Interviewer: How does a nanobody grip a site where greasy side chains sit among charged groups and exposed backbone? The target is head decoration protein D of bacteriophage lambda.

Its sequence is: MTTFTEVPRAGAFLLSEGNGSISREKITVVAGDVMPAGQVLGKITASGKLTAYNNAATDGSEAAVGILYGPLEASTDDRIAVAIVRVAEVEEAALTGFDEAARADLAAWLVICR

The starting nanobody is: QVQLQESGGGLVQAGGSLRLSCAASGNTSSINIMGWYRQAPGKERELVAGINIAGTTLYADSVKGRFTISRDNAKNTVYLQMNSLKPEDTAVYYCAVFRLTFSSESDKAEYWGQGTQVTVSS

Here is the predicted structure of the unmutated complex.
């Protein structure tokens, strides 16, 4: 018997968001490994591209700036994706890479983790 | 119960400048983010610039270096200085404010101005 683990669906972490598309942005994620929906993202200052949030980083990605809306496959190329970046309520238990520093960073743009 | 009053739109030749203003009144104590969105015919409304209560700014890539957002917290007013205007900047510009309350039926998380037309002729 094969056991299946259901991957997080796009937007499953969202509790609420602003009207239309005001909470979402099209963003570029650097080449790399798979990322699940709900991955907390940071921004590399030099390129303006997003990567997994890492509070210990020194390239700018130590500040959380958004949350990946849908899953991303691994790629050797940069990836176009959608992120929640403002005016939203999210379920913190559904996020990947979340910590209290990310909570503070996200709250600055009214992404409220509950 | 936030009211927004926009001003400063109009017709300008390419390369010109305009300054938009938006004053918030009413229950303004919880306003965190103020910003400008625009919508051209047949397109979705898009972010132009935003500024949070700490003064941190962000800009759409298409306007970086040409537009400057600022706010006066004492007056609850946000400004958009638009320089080096291009015909593709032609749109209705909407002031928006966002506050900490998301779910209250008596208080909204977001408020929008009526919009002001900016037309850039070539």
């Amino acid at each position: 018997m094969t056991t299946f683990t259901e991957v997080p669906r796009a937007g499953a972490f969202l509790l609420s968001e602003g009207n239309g598309s005001i909470s979402r942005e099209k963003i570029t994620v650097v080449a790399g490994d798979v990322m699940p929906a709900g991955q907390v993202l940071g921004k590399i200052t030099a390129s303006g591209k997003l990567t997994a949030y890492n509070n210990a980083a020194t390239d700018g990605s130590e500040a959380a700036v958004g949350i990946l809306y849908g899953p991303l496959e691994a790629s050797t190329d940069d990836r176009i994706a959608v992120a929640i970046v403002r005016v939203a309520e999210v379920e913190e238990a559904a996020l990947t890479g979340f910590d209290e520093a990310a909570r503070a960073d996200l709250a600055a743009w009214l992404v409220i983790c509950r | 119960q936030v009211q927004l009053q926009e001003s400063g739109g109009g017709l300008v030749q390419a390369g010109g400048s305009l300054r938009l203003s938006c004053a918030a009144s009413g229950n303004t104590s919880s306003i965190n983010i103020m910003g400008w969105y625009r919508q051209a015919p047949g397109k979705e409304r898009e972010l132009v610039a935003g500024i949070n209560i700490a003064g941190t700014t962000l800009y759409a890539d298409s306007v970086k270096g040409r537009f400057t957002i600022s706010r006066d917290n004492a007056k609850n007013t946000v400004y958009l200085q638009m320089n080096s205007l291009k015909p593709e900047d032609t749109a209705v510009y909407y002031c928006a404010v966002f506050r900490l309350t998301f779910s209250s039926e008596s208080d909204k998380a977001e408020y929008w101005g009526q919009g002001t037309q900016v037309t850039v002729s070539s």

Designer: It has to cover the nonpolar surface while finding partners for the polar groups it buries. The structures and outcomes here are all computed predictions, with nothing measured. Numbering runs sequentially along each chain, without an antibody scheme. Every edit is in the binder, and each mutant is built on the running best, which stays in place until a mutant beats it.

Interviewer: Leu58 in CDR2 rests against target Trp109, and Phe98 in CDR3 against target Ile22 and Val87. Would p.Leu58Tyr/p.Phe98Ile hurt binding?

Designer: Yes, it's predicted to hurt. No reliable pose emerges. Both edits reshape nonpolar contacts, so either could be responsible.

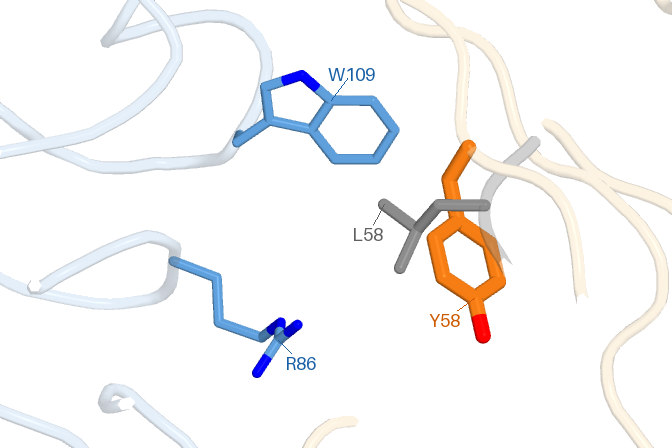
The p.Leu58Tyr edit near target Arg86 and Trp109, with the old side chain gray, the new one orange and target residues blue. In every panel, a dashed line is a polar contact in that particular model; the text counts only contacts that most of the models share.

Interviewer: Gly50 in CDR2 just grazes target Trp109. Is p.Gly50Arg a gain-of-affinity substitution?

Designer: No, predicted affinity falls, and the binding arrangement becomes uncertain. A long, positive side chain may sit badly so near target Arg86.

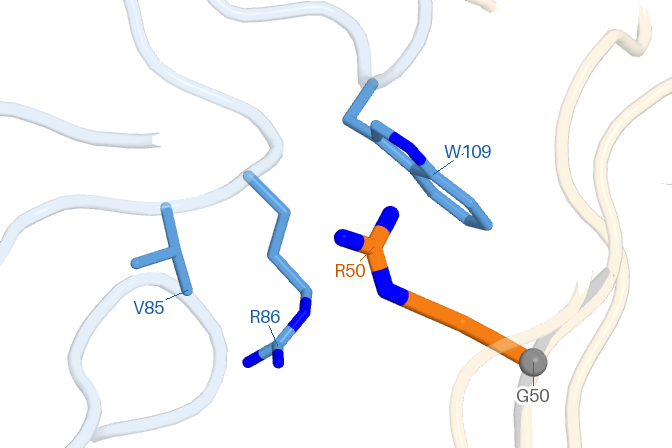
The p.Gly50Arg edit, overlaid on the earlier pose, near target Val85, Arg86 and Trp109.

Interviewer: Asn32 in CDR1 touches target Leu110, Phe98 covers target Ile22 and Val87, and Phe102 in CDR3 brushes target Glu89 and Ile112. Is p.Asn32His/p.Phe98Lys/p.Phe102Gln bad news?

Designer: Yes, predicted binding suffers, with no dependable pose. Putting lysine's charge against a greasy patch is a plausible cause, though it isn't isolated.

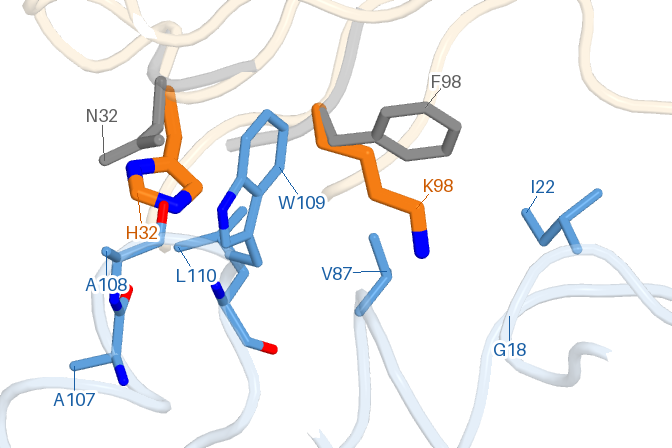
The p.Phe98Lys and p.Asn32His edits, overlaid on the earlier pose, near target Ile22, Val87 and Leu110.

Interviewer: Thr28 in CDR1 has no lasting contact. In CDR3, Leu100 meets target Leu110, and Glu110 hydrogen-bonds to the backbone and side chain of target Asn19. Is p.Thr28Ile/p.Leu100Pro/p.Glu110Asp likely to reinforce the interaction?

Designer: No, it's likely undermined, and the binder can't be placed with confidence. Aspartate may fall short of target Asn19, or proline may bend the loop.

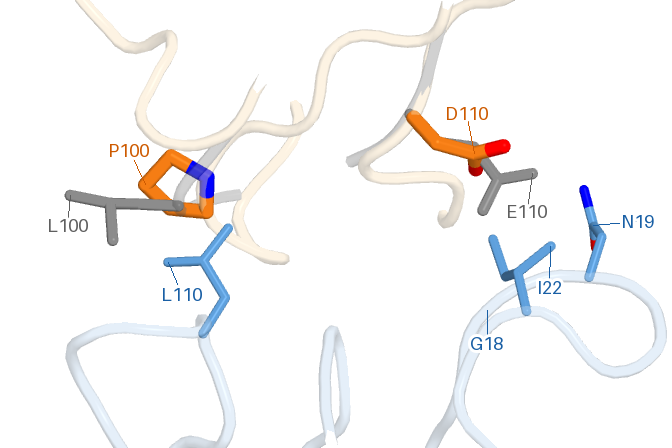
The p.Glu110Asp and p.Leu100Pro edits, overlaid on the earlier pose, near target Asn19, Ile22 and Leu110.

Interviewer: Leu58 lies on target Trp109. Following p.Leu58Arg, how does the binder compare with the running best?

Designer: It's predicted to bind far better and becomes the running best. Arg58 keeps the tryptophan contact and hydrogen-bonds to the backbone of target Val65 and Val85. Framework Tyr37 also gains a hydrogen bond to target Ile22's backbone. Arginine probably suits because its stem can pack while its tip reaches carbonyls that leucine cannot satisfy.

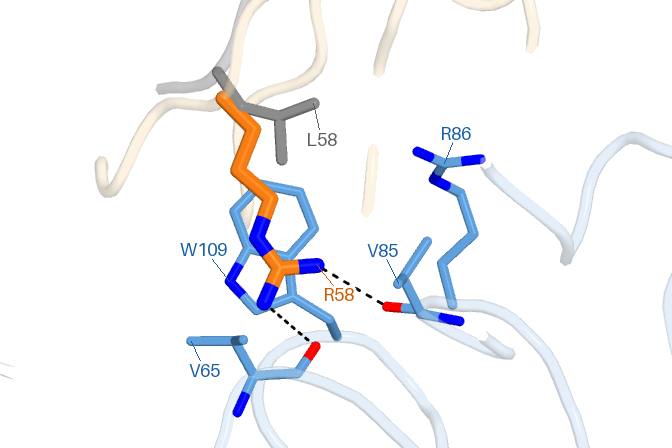
The p.Leu58Arg edit with target Val65, Val85, Arg86 and Trp109.

Interviewer: Thr57 in CDR2 skims target Trp109, and Phe102 now has no consistent contact. Would p.Thr57Asn/p.Phe102His hurt?

Designer: Yes, it's expected to. Asn57 still skims the tryptophan and His102 finds no steady partner, so the contacts don't explain the loss.

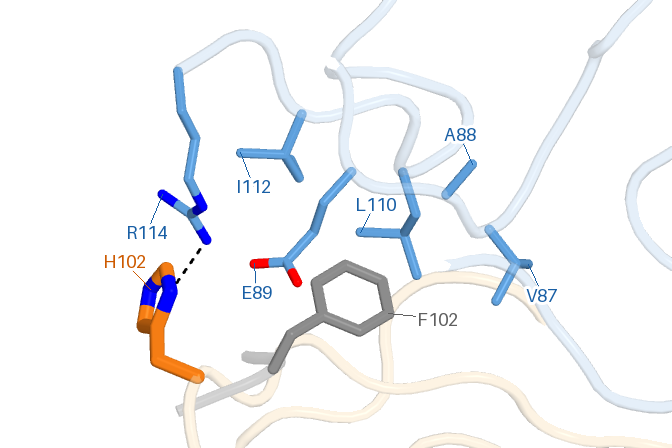
The p.Phe102His edit near target Val87, Ala88, Glu89 and Ile112.

Interviewer: Gly50 hardly meets target Trp109, and Arg99 in CDR3 hardly meets target Leu110. Does p.Gly50Glu/p.Arg99Leu gain affinity?

Designer: Yes, predicted affinity improves, and both edits carry forward. Glu50 packs against target Trp109 and Arg86, forming a salt bridge with the latter, while Leu99 stays peripheral. The binder's Tyr37 loses its hydrogen bond, its Leu47 leaves target Arg86, and its Arg58 now lies near that like charge. Glutamate may offset the repulsion, which would fit arginine's poor showing at 50, but Leu99 could contribute too.

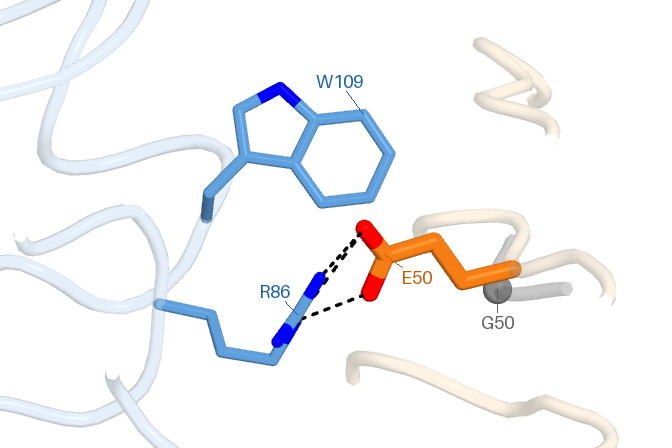
The p.Gly50Glu edit with target Arg86 and Trp109.

Interviewer: Neither Thr101 nor Ala109 in CDR3 steadily touches the target. Is p.Thr101Asn/p.Ala109Ser bad news?

Designer: No, good news: predicted binding rises, making this the running best. Neither new residue makes a steady contact, though Arg58 recovers its hydrogen bond to target Val65's backbone. Any effect is presumably indirect.

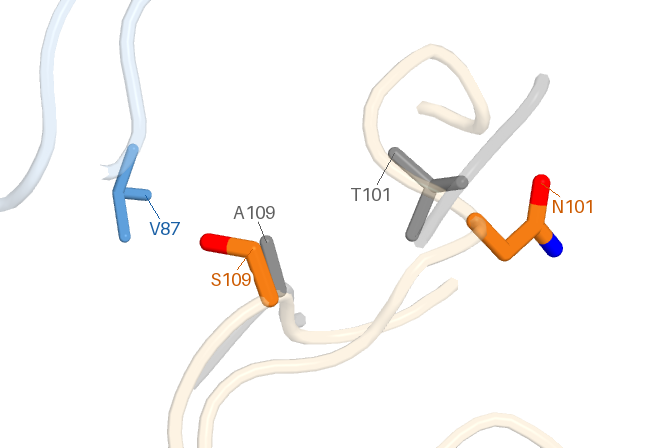
The p.Ala109Ser and p.Thr101Asn edits, shown with target Val87.

Interviewer: Ile33 in CDR1 packs against target Trp109 and Leu110, Phe98 against target Ile22 and Val87, and Leu100 against target Leu110. Would p.Ile33Val/p.Phe98Leu/p.Leu100Pro reinforce the interaction?

Designer: Yes, it's likely reinforced, and all three edits are kept. Val33 retains only target Trp109, Leu98 lies against target Arg86 and Val87, and Pro100 holds on to target Leu110. The binder's Glu110 also reaches target Ile22. Smaller nonpolar residues may let the loops settle closer, though no edit can take individual credit. Proline at 100 is evidently tolerated here.

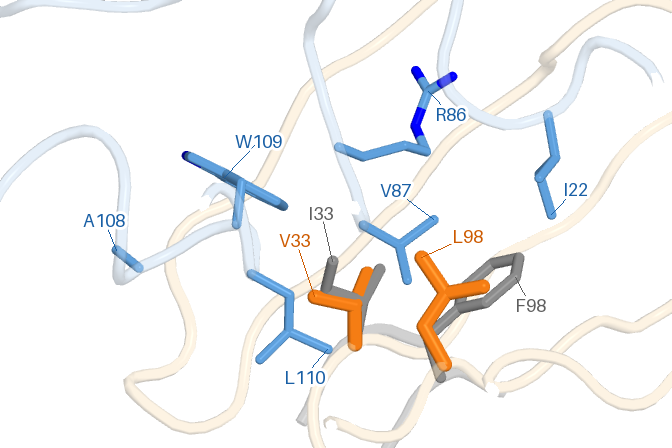
The p.Phe98Leu and p.Ile33Val edits with target Ile22, Arg86, Val87, Trp109 and Leu110.

Interviewer: Arg58 bonds to target Val85's backbone and lies on target Trp109, near target Arg86. Leu99 grazes target Val87 and Leu110. How does p.Arg58Ala/p.Leu99Phe compare?

Designer: It's predicted to bind worse. Ala58 loses the hydrogen bond and scarcely reaches the tryptophan, while Phe99 stays marginal. The binder's Asn52 also loses its bond to target Ala108's backbone. Removing the repulsion apparently doesn't repay these losses.

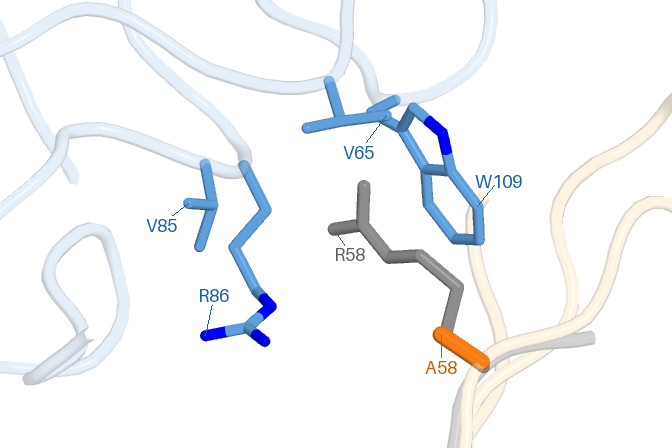
The p.Arg58Ala edit with target Val65, Val85, Arg86 and Trp109.

Interviewer: With Arg58 still engaging target Val85 and Trp109, would p.Arg58Tyr hurt?

Designer: Yes, it's predicted to hurt badly. Tyr58 only brushes target Lys43 and Trp109, and the backbone bond disappears. A rigid ring probably can't follow the path of arginine's flexible chain.

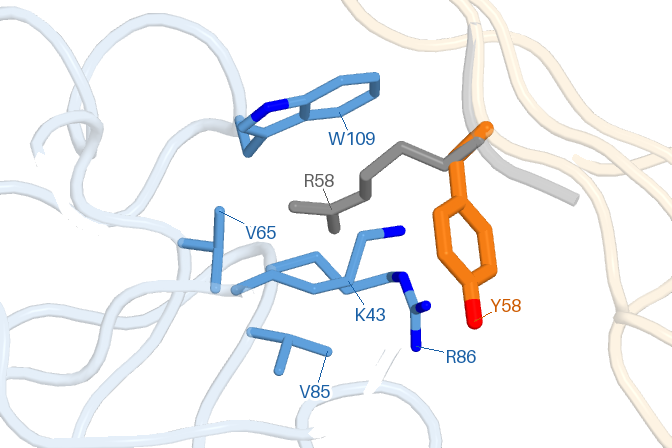
The p.Arg58Tyr edit with target Lys43, Val85, Arg86 and Trp109.

Interviewer: Asn52 in CDR2 bonds to target Ala108's backbone and touches target Trp109. Leu99 is peripheral, and Phe102 now covers target Val87, Ala88, Glu89 and Ile112. Does p.Asn52Ser/p.Leu99Thr/p.Phe102Ser gain affinity?

Designer: No, predicted affinity drops sharply. Ser52 keeps the tryptophan contact without the hydrogen bond, Thr99 stays peripheral, and Ser102 leaves its patch. The binder's Asn101 gains a hydrogen bond to target Ser16, but the serines seem too short to replace what is lost.

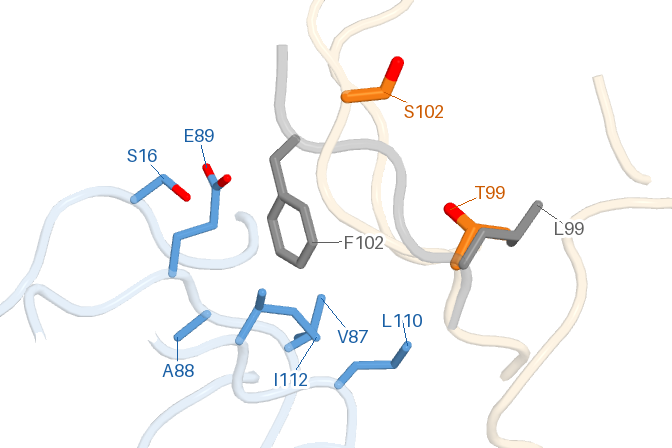
The p.Phe102Ser and p.Leu99Thr edits near target Ser16, Val87, Glu89, Leu110 and Ile112.

Interviewer: Given Asn52's contacts with target Ala108 and Trp109, is p.Asn52Glu bad news?

Designer: Yes, predicted binding suffers greatly, and no trustworthy pose remains. Asparagine can donate a hydrogen bond to a backbone carbonyl. Charged glutamate cannot, which may explain it.

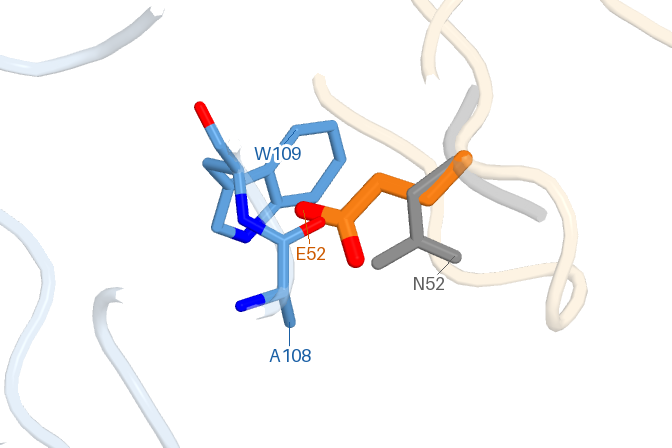
The p.Asn52Glu edit, overlaid on the earlier pose, near target Ala108 and Trp109.

Interviewer: Leu98 packs against target Arg86 and Val87. Leu99 skims target Val87 and Leu110, and Ser109 skims target Gly18 and Val87. Is p.Leu98Ile/p.Leu99Phe/p.Ser109Gly likely to reinforce the interaction?

Designer: No, it's likely undermined. Ile98 trades target Arg86 for Ile22 and Leu110, Phe99 remains marginal, and Gly109 loses touch. The binder's Tyr37 comes off target Ile22, and its Pro100 off target Leu110. Different branching or a looser loop may disturb the neighbours.

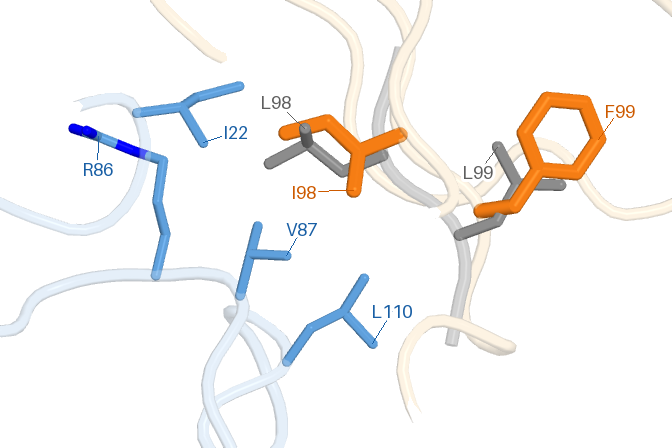
The p.Leu98Ile and p.Leu99Phe edits with target Ile22, Arg86, Val87 and Leu110.

Interviewer: Ser109 makes only glancing contact with target Gly18 and Val87. How does p.Ser109Gln compare?

Designer: It's predicted to bind comparably, so Ser109 stays. Gln109 packs against target Val87, and the binder's Val33 picks up target Leu110, without clear benefit. This position probably lies at the rim, with room to spare.

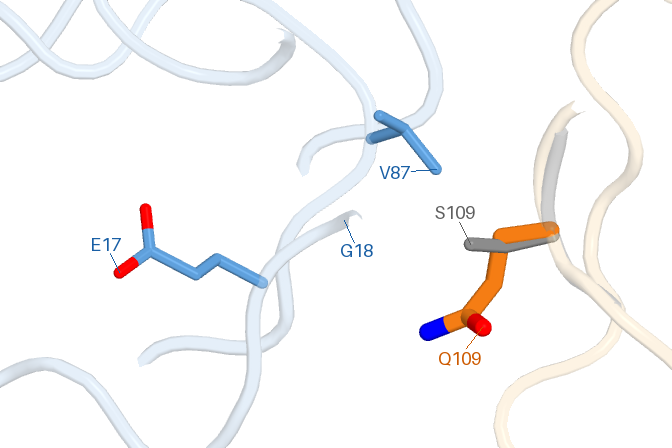
The p.Ser109Gln edit near target Glu17, Gly18 and Val87.

Interviewer: Val33 sits on target Trp109, Arg58 engages target Val85 and Trp109, and Phe102 covers the patch around target Ile112. Would p.Val33Tyr/p.Arg58Tyr/p.Phe102Thr hurt?

Designer: Yes, severely, by prediction, with no convincing pose. Tyr58 is already costly alone. Crowding at 33 and lost coverage at 102 may add to it.

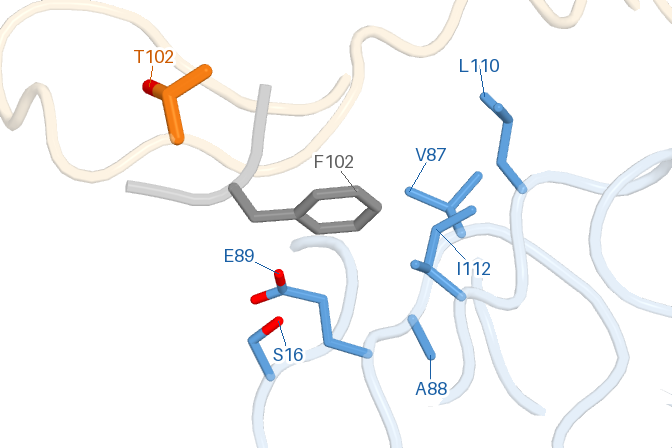
The p.Phe102Thr edit near target Val87, Ala88, Glu89 and Ile112.

Interviewer: The binder's Glu110 hydrogen-bonds to target Asn19 and packs against it and target Ile22. Is p.Glu110Asp a gain-of-affinity substitution?

Designer: No, predicted affinity falls steeply, and the pose becomes unreliable. The charge is unchanged but the side chain is a methylene shorter, so reach probably matters. That could also account for the earlier mutant carrying Asp110.

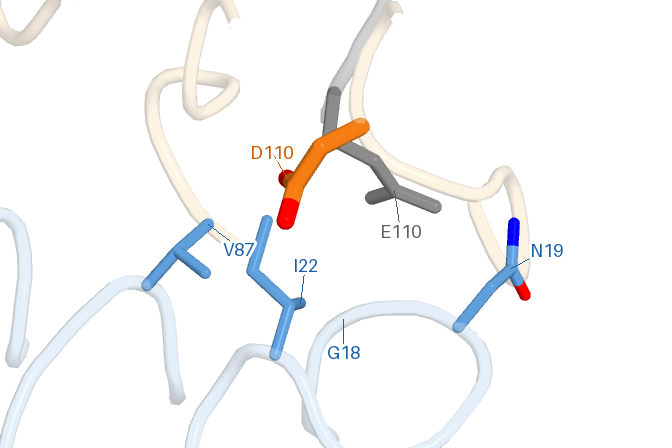
The p.Glu110Asp edit, overlaid on the earlier pose, near target Gly18, Asn19 and Ile22.

Interviewer: Asn32 touches target Leu110, and Arg58 holds target Val85 and Trp109. Is p.Asn32Asp/p.Arg58Gly bad news?

Designer: Yes, predicted binding suffers heavily. Asp32 keeps its contact, but Gly58 loses the backbone bond and nearly all the tryptophan packing. Losing arginine is the likelier cause, although a charge beside target Leu110 may also cost something.

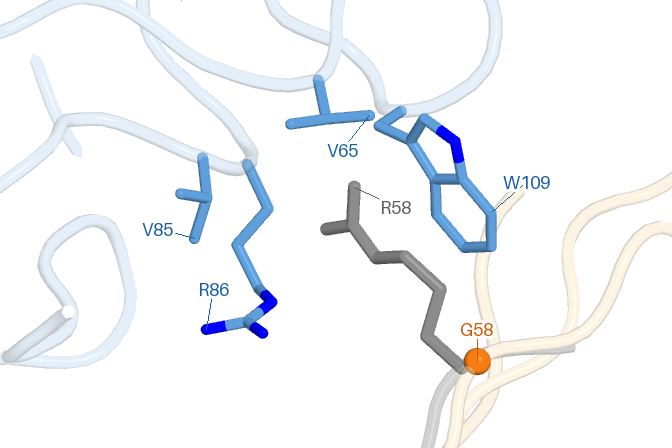
The p.Arg58Gly edit with target Val65, Val85, Arg86 and Trp109.

Interviewer: Which design comes out best overall?

Designer: The one carrying p.Ile33Val/p.Gly50Glu/p.Leu58Arg/p.Phe98Leu/p.Arg99Leu/p.Leu100Pro/p.Thr101Asn/p.Ala109Ser. It has a confidently modelled interface and is predicted to bind far better than the start.

Its sequence is: QVQLQESGGGLVQAGGSLRLSCAASGNTSSINVMGWYRQAPGKERELVAEINIAGTTRYADSVKGRFTISRDNAKNTVYLQMNSLKPEDTAVYYCAVLLPNFSSESDKSEYWGQGTQVTVSS

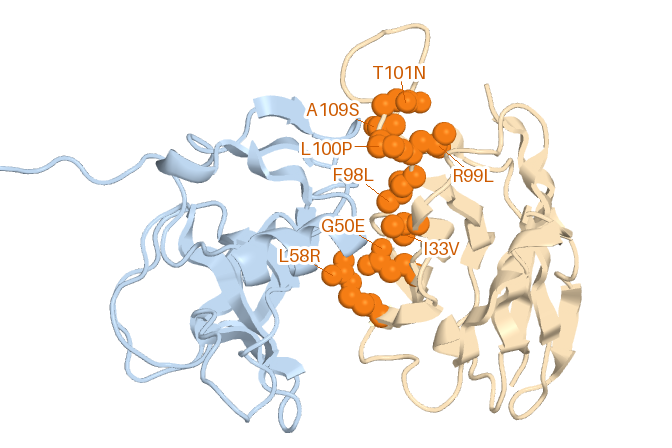
The whole final complex, with the target pale blue, the binder pale orange and side chains that differ from the start as orange spheres.

Interviewer: So what does this target want from a binder?

Designer: The predictions favor surrounding target Trp109 with side chains that both pack and make polar contacts. The clearest cases are binder Arg58, reaching target Val85's backbone, and binder Asn52, bonding to target Ala108's. Binder Glu50 joins them and pairs with target Arg86. Elsewhere, the binder's position 110 needs glutamate's length to reach target Asn19.

Nonpolar packing completes the interface. Binder Val33 and Thr56 meet target Trp109, Leu98 meets target Val87, Pro100 and Asn32 meet target Leu110, and Phe102 covers the patch around target Ile112. Framework Tyr37 and Trp112 lie against target Ile22. The preferences at binder positions 33, 98, 100 and 102 are less certain, since those edits never come alone.

In the binder, the predictions argue against arginine at 50, glutamate at 52, tyrosine or very small residues at 58, and aspartate at 110. They favor side chains with the reach and hydrogen-bonding chemistry for a particular partner, while extra contact at the rim, as at binder position 109, brings no evident gain.